The target is an RNA pseudouridine synthase from Porphyromonadaceae.

Target sequence: MTSISTPKQPVRAERIAVPGGRKPLLRLYVDAGHPTTLLAFLIEALPDKSRTTVKQLLHDRFIAIGTEPTTQFDAPLQPGDTVNIHPAPLPKTLTHKQIDILYQDEYLLVIHKEAGLPTVASGEEKDKTALRLLSEHLKSFNPLAKVYHINRLDKDCAGFVVFAKSAELQCELSDHWQNYVRQQLFAAVLEGAPRESEGILMPPAPEEKKGKGKDSRAKKARTTRSTPRSEEDQAAGRAEWHVISEGNGRTLLSISLLAGRNNRLRRQLSALRLPIVGDWRNGSPEKDLGRVALEGTRLSFVHPVTKKLLDFRQPIPPLFRKLLKSTAPRPRAAKSPAAKSKKN

Starting minibinder sequence: MSEEELRKKVLALIDEMEKKLAAEGDKYKDNLAILKEARADVEKATSKTFSPVVRMLYFFLKFSNIPPVQEYLDPMYKLFKKAERRAKRARR

Predicted starting complex, target first:
């Protein structure tokens, strides 16, 4: 070993700034003539670190081949591969029947949640929530990991849930979701049928204000002019819908959120006498489905740091289409004449 | 301050940050590409989209923690707050 050719860099290495990170990513380039297995390559690429230290980095999940994390000491390498040493541990894949992790980086985590699992704790239900399971998963290899929900879905609904890995990012995304979101679609199966093939779900209308009487002009003036919270509630409630198909006295809708949030869809549809199938607390006679037939089918939003458009899709559940097919429904009043006469 | 004056000041900060990152060679090439896209977004922003665009640029800088441009975080914060105040006053 010569002094000029010290073993500092027998493998080409590049330090890459990581958005939001203090330490850079170290990218190592695999060429012909380099070791063809991961541990041997890392030992040659990191001559200043002991074999034990290199093994620990691998075991503790700091290493990826390209974008694929691995702990396999003998993972094969080919010329043209990159081996990346990350500044923080890479998360393991979570295996759970009601959660599918769709996207994860150092800032965000996106899942698909099945019906039957709460997003967050409510009262005393802390042990079986998506937030709790994800937090325990991340802490299993990084005890300082934090995860915070951006949105939530009701326990009996399914769809996409976004989590931030810092409180500051959670606050920005939660408070300004409308700046980041680009598309949100839901599918719902309704009891009955709407009169039109499309329409809008809106927050409570001004005519409710007319019917409330004339309490306090000073209070009315403040709430209607200086309170942006009322406008935010209206924006959060606005959704556009269209009929996809009908059958068995039921209707499958597509619902698009225009303003980013609406946590009142179930109640808005119930107020139109079109409760979502399975939503027995809101007027559906169906108590045995075990869920509400409401599913988030698309979510797209701009990543706050990488600026890339993240786009998540799920097909309409086959169950929803089955809910439109016979058998003969139990004898219950239905709006079949109005649903059948869409021309009016 | 008019939206046009704010736009020019934001673009001037972006120009300075691009120069600082370019001076570091390829070390910050991904951040530089994002700044170039942000410049285009600021240039295209309408009166309805300007404030959100500047806010999103500020929070990109805040969360990315890019050492060569850290000094621009406070000036950008002030400009985004001015853009938000102006947008609230212009709202009809």
């Amino acid at each position: 070993m010569t002094s000029i050719s010290t073993p500092k860099q027998p493998v080409r290495a590049e330090r890459i700034a990581v958005p939001g990170g203090r330490k850079p990513l170290l990218r190592l380039y695999v060429d012909a003539g380099h070791p063809t297995t991961l541990l041997a390559f890392l030992i040659e690429a990191l001559p200043d670190k002991s074999r034990t230290t290199v093994k620990q980095l691998l075991h503790d999940r700091f290493i990826a081949i390209g974008t694929e994390p691995t702990t396999q000491f003998d993972a094969p390498l080919q010329p043209g591969d990159t081996v990346n040493i990350h500044p923080a541990p890479l998360p393991k894949t979570l295996t759970h029947k009601q959660i599918d992790i769709l996207y994860q980086d150092e800032y965000l985590l996106v899942i698909h949640k099945e019906a039957g699992l709460p997003t967050v704790a409510s009262g005393e239900e802390k042990d079986k929530t998506a937030l709790r399971l994800l937090s325990e998963h991340l802490k299993s290899f990084n005890p300082l990991a934090k995860v915070y929900h951006i949105n939530r879905l009701d326990k009996d609904c399914a769809g996409f849930v976004v989590f931030a890995k810092s409180a500051e990012l959670q606050c920005e995304l939660s408070d300004h979701w409308q700046n980041y979101v680009r598309q949100q679609l839901f599918a719902a199966v309704l009891e009955g049928a709407p009169r039109e093939s499309e329409g809008i779900l809106m927050p409570p209308a001004p005519e409710e204000k007319k019917g409330k009487g004339k309490d306090s002009r000073a209070k009315k003036a403040r709430t209607t002019r200086s309170t942006p919270r009322s406008e935010e509630d209206q924006a959060a409630g606005r959704a556009e819908w269209h009929v996809i198909s009908e059958g068995n006295g039921r209707t499958l809708l597509s619902i698009s959120l225009l303003a980013g949030r609406n946590n009142r869809l179930r109640r808005q549809l119930s107020a139109l006498r079109l409760p979502i199938v399975g939503d027995w607390r809101n007027g559906s006679p169906e108590k045995d489905l075990g869920r509400v037939a409401l599913e988030g089918t698309r979510l797209s939003f701009v990543h706050p740091v990488t600026k890339k458009l993240l786009d998540f899709r799920q097909p309409i559940p086959p169950l929803f289409r089955k809910l439109l097919k016979s058998t003969a429904p139990r004898p219950r009043a239905a709006k079949s004449p109005a649903a059948k006469s869409k021309k009016n | 301050m008019s939206e046009e004056e704010l736009r020019k000041k934001v673009l001037a900060l972006i120009d300075e940050m691009e120069k600082k990152l370019a001076a570091e060679g390829d070390k910050y090439k991904d951040n530089l590409a994002i700044l170039k896209e942000a410049r285009a977004d600021v240039e295209k922003a309408t009166s309805k989209t300007f404030s959100p665009v500047v806010r999103m640029l500020y929070f990109f800088l805040k969360f990315s923690n890019i050492p060569p441009v850290q000094e621009y975080l406070d000036p950008m914060y002030k400009l985004f707050k001015k853009a938000e105040r102006r947008a609230k006053r212009a709202r009809r």

All structures and outcomes here are computed rather than measured, with the effect of each substitution inferred from the predicted interface.

## Candidate 1: position 64

What happens to binding if we go with p.Ser64Leu? It is predicted to get much weaker. The binder's Ser64, in helix 3, only grazes the target's Val305, and with leucine there the binder has no reliable modelled placement. A light contact might look like an invitation to add hydrophobic bulk, but this spot may lack the room. The starting design remains the parent sequence.

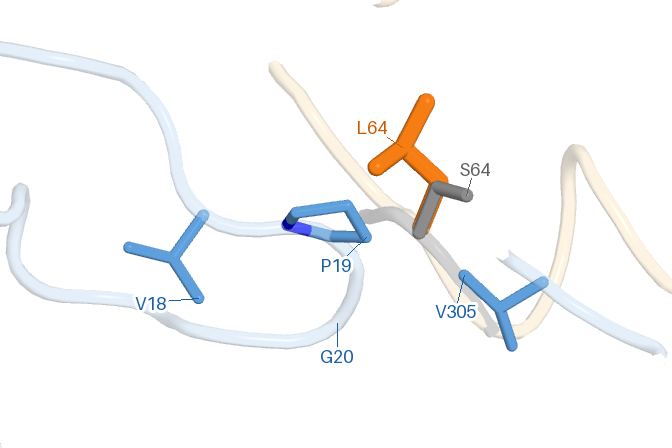
The p.Ser64Leu variant is laid onto the earlier pose near target Val18, Pro19, Gly20 and Val305, with the old side chain gray, the new one orange and target residues blue. Dashes in these pictures mark polar contacts in a single prediction; the description keeps to bonds found in a majority of the models.

## Candidate 2: positions 28 and 56

Does p.Tyr28Leu/p.Met56Tyr make the binder hold the target better? No, predicted binding is far worse. The binder's Tyr28, in helix 2, has no consistent target contact. Its Met56, in helix 3, rests against target Asn179, Tyr180 and Val302 and shares a backbone hydrogen bond with Lys307.

The candidate finds no convincing pose. A rigid ring may fit poorly where flexible methionine lay, or losing Tyr28 may unsettle the binder's fold, and the paired change cannot tell us which. Neither substitution is kept.

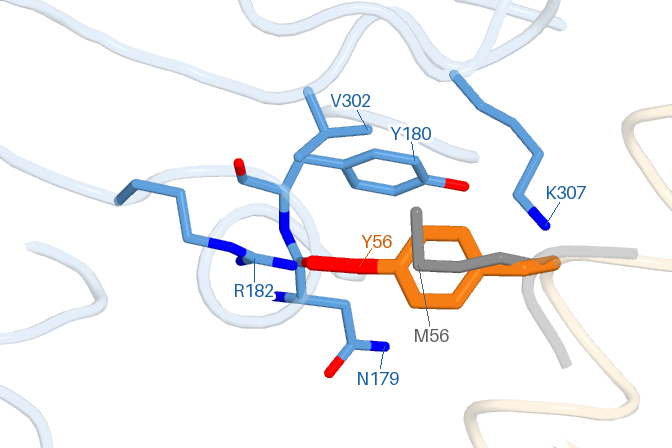
The p.Met56Tyr substitution is shown with target Asn179, Tyr180, Arg182, Val302 and Lys307.

## Candidate 3: position 59

Would p.Phe59Arg disrupt binding? Yes, severely, according to the prediction. The binder's Phe59, in helix 3, lies against target Glu172. Arginine could in principle pair with that acid, yet no dependable pose emerges. Glutamate also has nonpolar carbons along its side chain, and covering these with a ring may matter more than matching the charge. Phe59 stays.

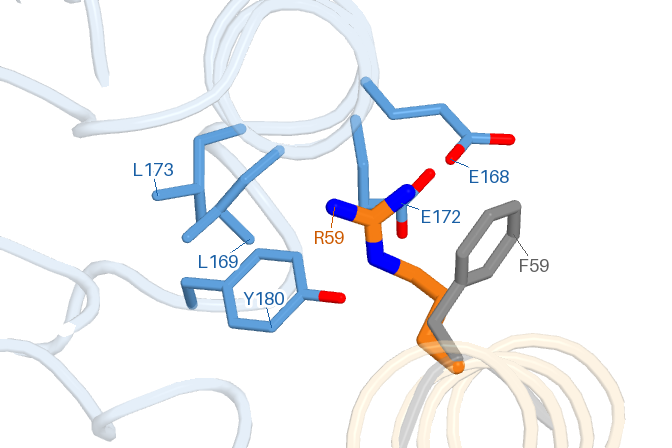
The p.Phe59Arg variant is overlaid on the earlier pose beside target Glu168, Leu169, Glu172, Leu173 and Tyr180.

## Candidate 4: position 60

What does p.Phe60Trp do to binding? The prediction improves. The binder's Phe60, in helix 3, sits against target Val305 and Lys307. Tryptophan keeps that packing and adds a hydrogen bond to the backbone of Val305, in a target loop. Its ring carries an NH donor that phenylalanine lacks, which probably explains the gain.

Elsewhere, binder Met56 loses touch with target Val302, and binder Phe63 with Val305. This candidate becomes the parent sequence.

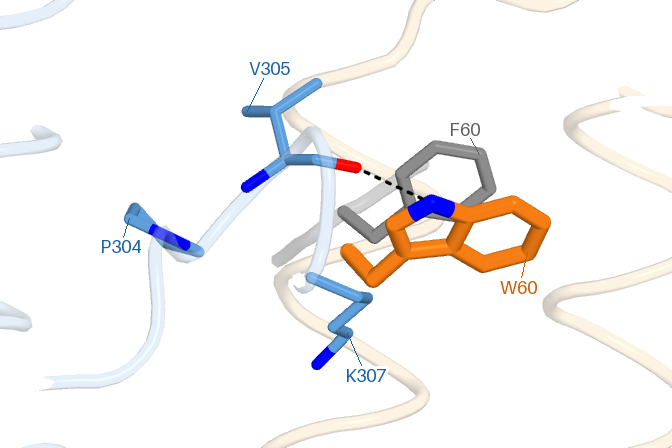
The p.Phe60Trp substitution appears with target Pro304, Val305 and Lys307.

## Candidate 5: position 65

Does p.Asn65Gly strengthen binding? No, predicted binding stays about the same. This position lies in a binder loop, where neither asparagine nor glycine touches the target steadily. Binder Pro52 picks up contact with target Asn179, and binder Phe63 with Val305, but extra contacts need not mean a better design. The parent sequence keeps Asn65.

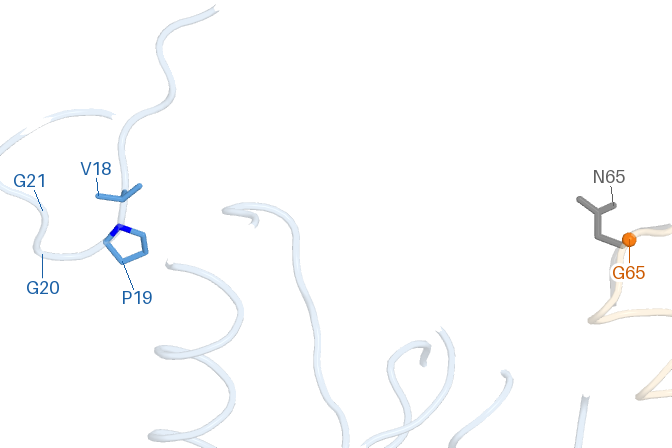
The p.Asn65Gly substitution is drawn near target Val18, Pro19, Gly20 and Gly21.

## Candidate 6: positions 34 and 60

Would p.Ile34Thr/p.Trp60Tyr harm binding? Yes, it is expected to weaken. In binder helix 2, Ile34 touches target Thr306 and Lys307, whereas the smaller, more polar threonine reaches only Lys307. Tyr60 still lies against Val305 and Lys307 but lacks tryptophan's hydrogen bond to the target backbone.

Either loss could be responsible. Contacts gained by binder Pro52, Met56 and Phe63, with target Asn179, Val302 and Val305 respectively, do not compensate. Ile34 and Trp60 are retained.

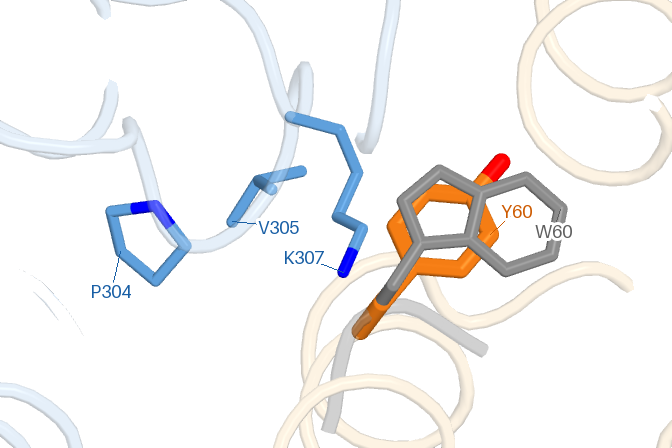
The p.Trp60Tyr substitution is shown beside target Pro304, Val305 and Lys307.

## Candidate 7: position 70

How does binding respond to p.Gln70Asp? In the model, it gets weaker. Neither residue at this position in binder helix 4 makes a lasting target contact, so the contacts offer no explanation. Aspartate adds negative charge and generally suits helices less well than glutamine, which could have an indirect cost. Gln70 stays.

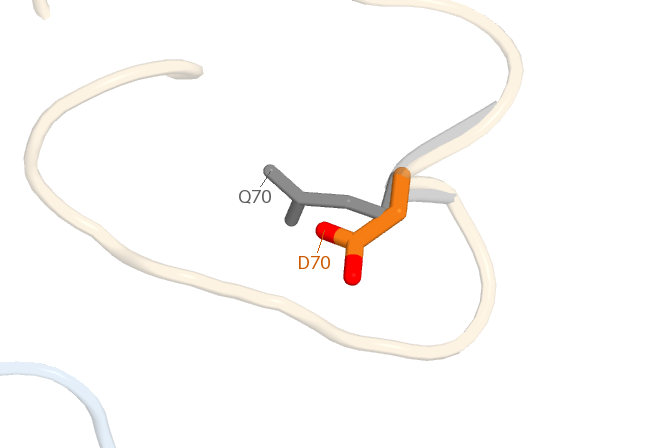
For p.Gln70Asp, the old binder is laid onto the new pose, with no target residue close enough to draw.

## Candidate 8: position 56

Does p.Met56Leu give a better binder? No, computed binding falls sharply. In the parent sequence, Met56 nestles against target Asn179 and Tyr180, while the leucine candidate has no trustworthy pose. Both side chains are hydrophobic and similar in size, so shape is the likelier issue: leucine forks at its gamma carbon, where methionine is slender. The substitution is dropped.

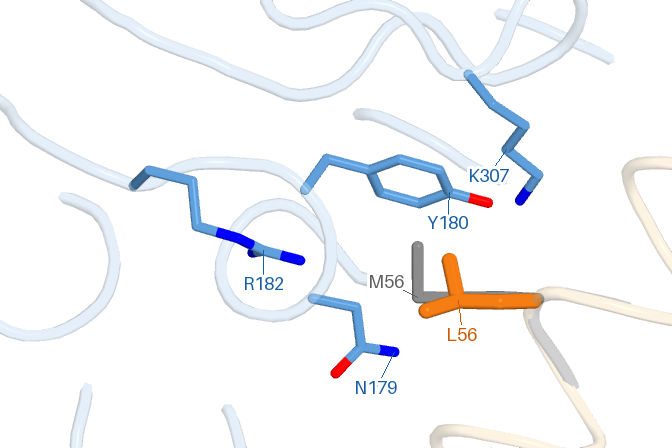
The p.Met56Leu variant is superimposed on the earlier pose with target Asn179, Tyr180, Arg182 and Lys307.

## Candidate 9: position 80

Would p.Phe80Leu disrupt binding? No, it enhances predicted binding. Position 80, in binder helix 4, has no steady target contact before or after, but the pose shifts. Binder Met56 regains target Val302, and binder Phe59 now reaches Leu169 and Pro304. The smaller side chain may let the binder's helices settle differently and so reposition the binding face. This candidate is the new parent sequence.

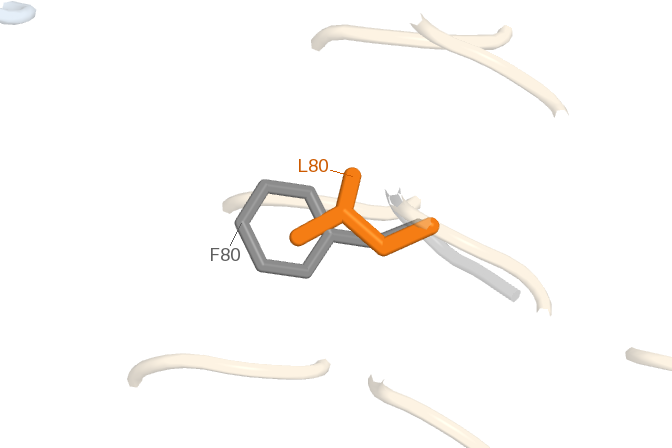
The p.Phe80Leu substitution is shown with no target residue near enough to appear.

## Candidate 10: positions 10 and 56

What happens if we go with p.Val10Ile/p.Met56Val? Modelled binding improves. Position 10, in binder helix 1, stays clear of steady target contact. Val56 keeps methionine's packing against target Asn179 and Tyr180 but gives up Val302 and the backbone hydrogen bond with Lys307.

Binder Arg55 and Lys62 gain packing against target Glu172 and Glu168 respectively, while binder Phe59 leaves Leu169 and Pro304, and Phe63 leaves Tyr107. Compact valine may seat helix 3 better, or isoleucine may fill out the binder's interior, so neither can take sole credit. Both enter the parent sequence.

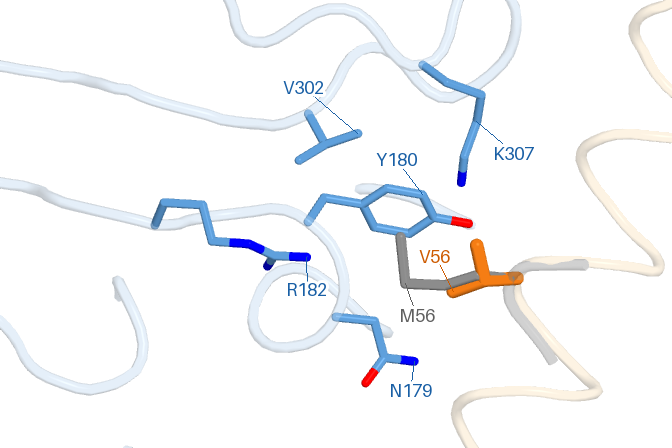
The p.Met56Val substitution is drawn with target Asn179, Tyr180, Arg182, Val302 and Lys307.

## Candidate 11: position 59

Does p.Phe59His help the binder grip the target? No, it is predicted to bind far worse. The binder's Phe59 covers target Glu172, and with histidine the complex has no well-defined arrangement. Histidine preserves a flat ring, but a smaller and more polar one. Together with the arginine result, this suggests that a polar partner for Glu172 cannot replace phenylalanine's nonpolar face. The parent sequence is unchanged.

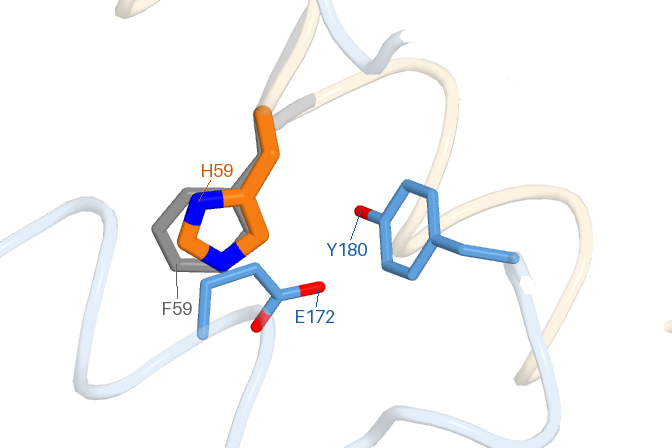
The p.Phe59His variant is laid onto the earlier pose next to target Glu172 and Tyr180.

## Candidate 12: position 63

Would p.Phe63Lys interfere with binding? Yes, the expected loss is large. The binder's Phe63, in helix 3, leans on target Glu168 and Leu169, and the lysine candidate cannot be placed with confidence. Lysine might complement the glutamate, but it offers Leu169 a thin, charged chain in place of a broad hydrophobic surface, which probably costs more than it gains. Phe63 is kept.

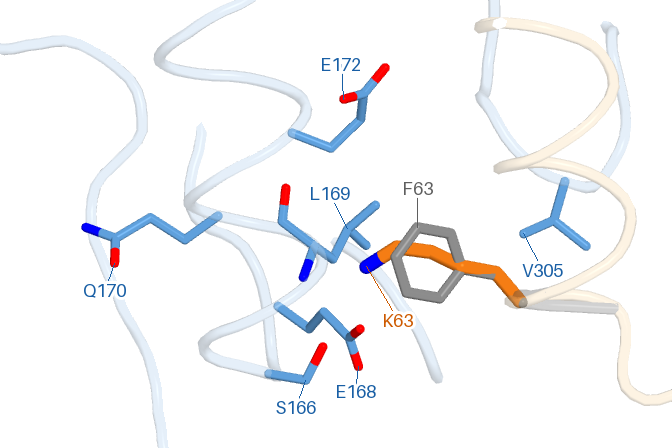
The p.Phe63Lys variant is overlaid on the earlier pose among target Ser166, Glu168, Leu169, Gln170, Glu172 and Val305.

## Candidate 13: position 56

What becomes of binding with p.Val56Thr? It weakens in the prediction. Threonine has nearly valine's shape, with a hydroxyl replacing a methyl. The binder residue keeps its contact with target Tyr180, loses Asn179 and recovers the backbone hydrogen bond with Lys307.

Binder Phe59 gains target Glu168, Leu169 and Pro304, but Arg55 and Lys62 lose their packing against Glu172 and Glu168. The site seems to prefer a nonpolar side chain, provided its shape fits. Val56 stays.

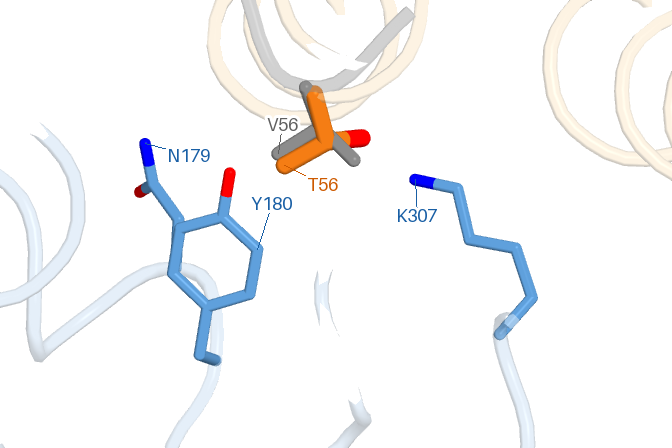
The p.Val56Thr substitution appears with target Asn179, Tyr180 and Lys307.

## Candidate 14: position 59

Does p.Phe59Leu improve binding? No, the computed result is much worse. The binder's Phe59 rests on target Glu172, and leucine leaves no credible pose. Since leucine is also hydrophobic, that property alone appears insufficient. A large, flat, nonpolar ring is what arginine, histidine and leucine each fail to supply. The substitution is not kept.

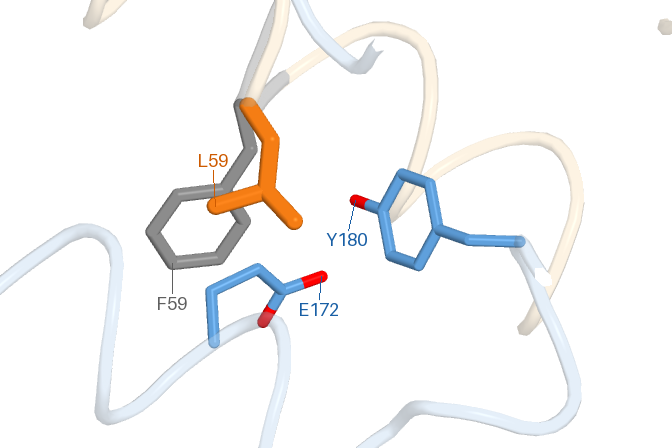
The p.Phe59Leu variant is superimposed on the earlier pose beside target Glu172 and Tyr180.

## What the target wants

The best design overall is candidate 10, which carries p.Val10Ile/p.Met56Val/p.Phe60Trp/p.Phe80Leu. It is predicted to bind far better than the starting design, with a confidently modelled interface.

Final sequence: MSEEELRKKILALIDEMEKKLAAEGDKYKDNLAILKEARADVEKATSKTFSPVVRVLYFWLKFSNIPPVQEYLDPMYKLLKKAERRAKRARR

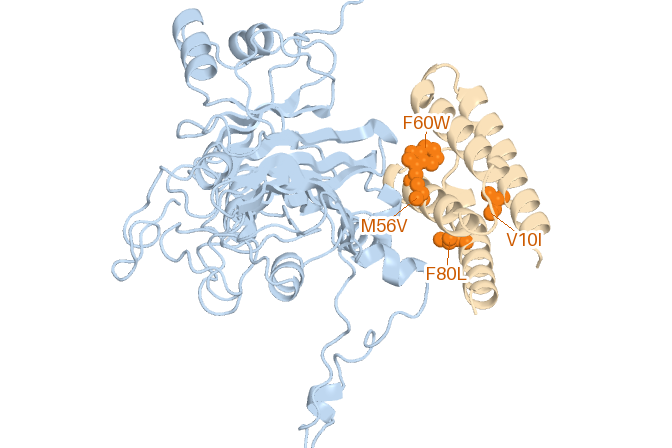
The final complex shows the target in pale blue, the binder in pale orange and the side chains that differ from the start as orange spheres.

The predictions favor an interface carried by binder helix 3. They call for phenylalanine at 59 against target Glu172, and at 63 against Glu168 and Leu169. At 60 they favor tryptophan, which lies on Val305 and Lys307 and donates a hydrogen bond to the Val305 backbone. Position 56 suits a compact or slender nonpolar side chain against Asn179 and Tyr180, with valine, introduced alongside Ile10, in the best design.

Positive residues complete the modelled interface, although none was varied. Binder Arg55 forms a salt bridge with target Glu172 and a hydrogen bond with His176, Lys62 pairs with Glu168, and Lys48 and Arg91 pair with Glu231. Binder Ile34 adds packing against target Lys307, and Leu80 appears to help indirectly.

In the binder, the predictions argue against leucine at 56, 59 or 64, threonine at 56 and aspartate at 70. They also warn against trading the rings at 59 and 63 for polar or positive side chains, however inviting the target's nearby glutamates look.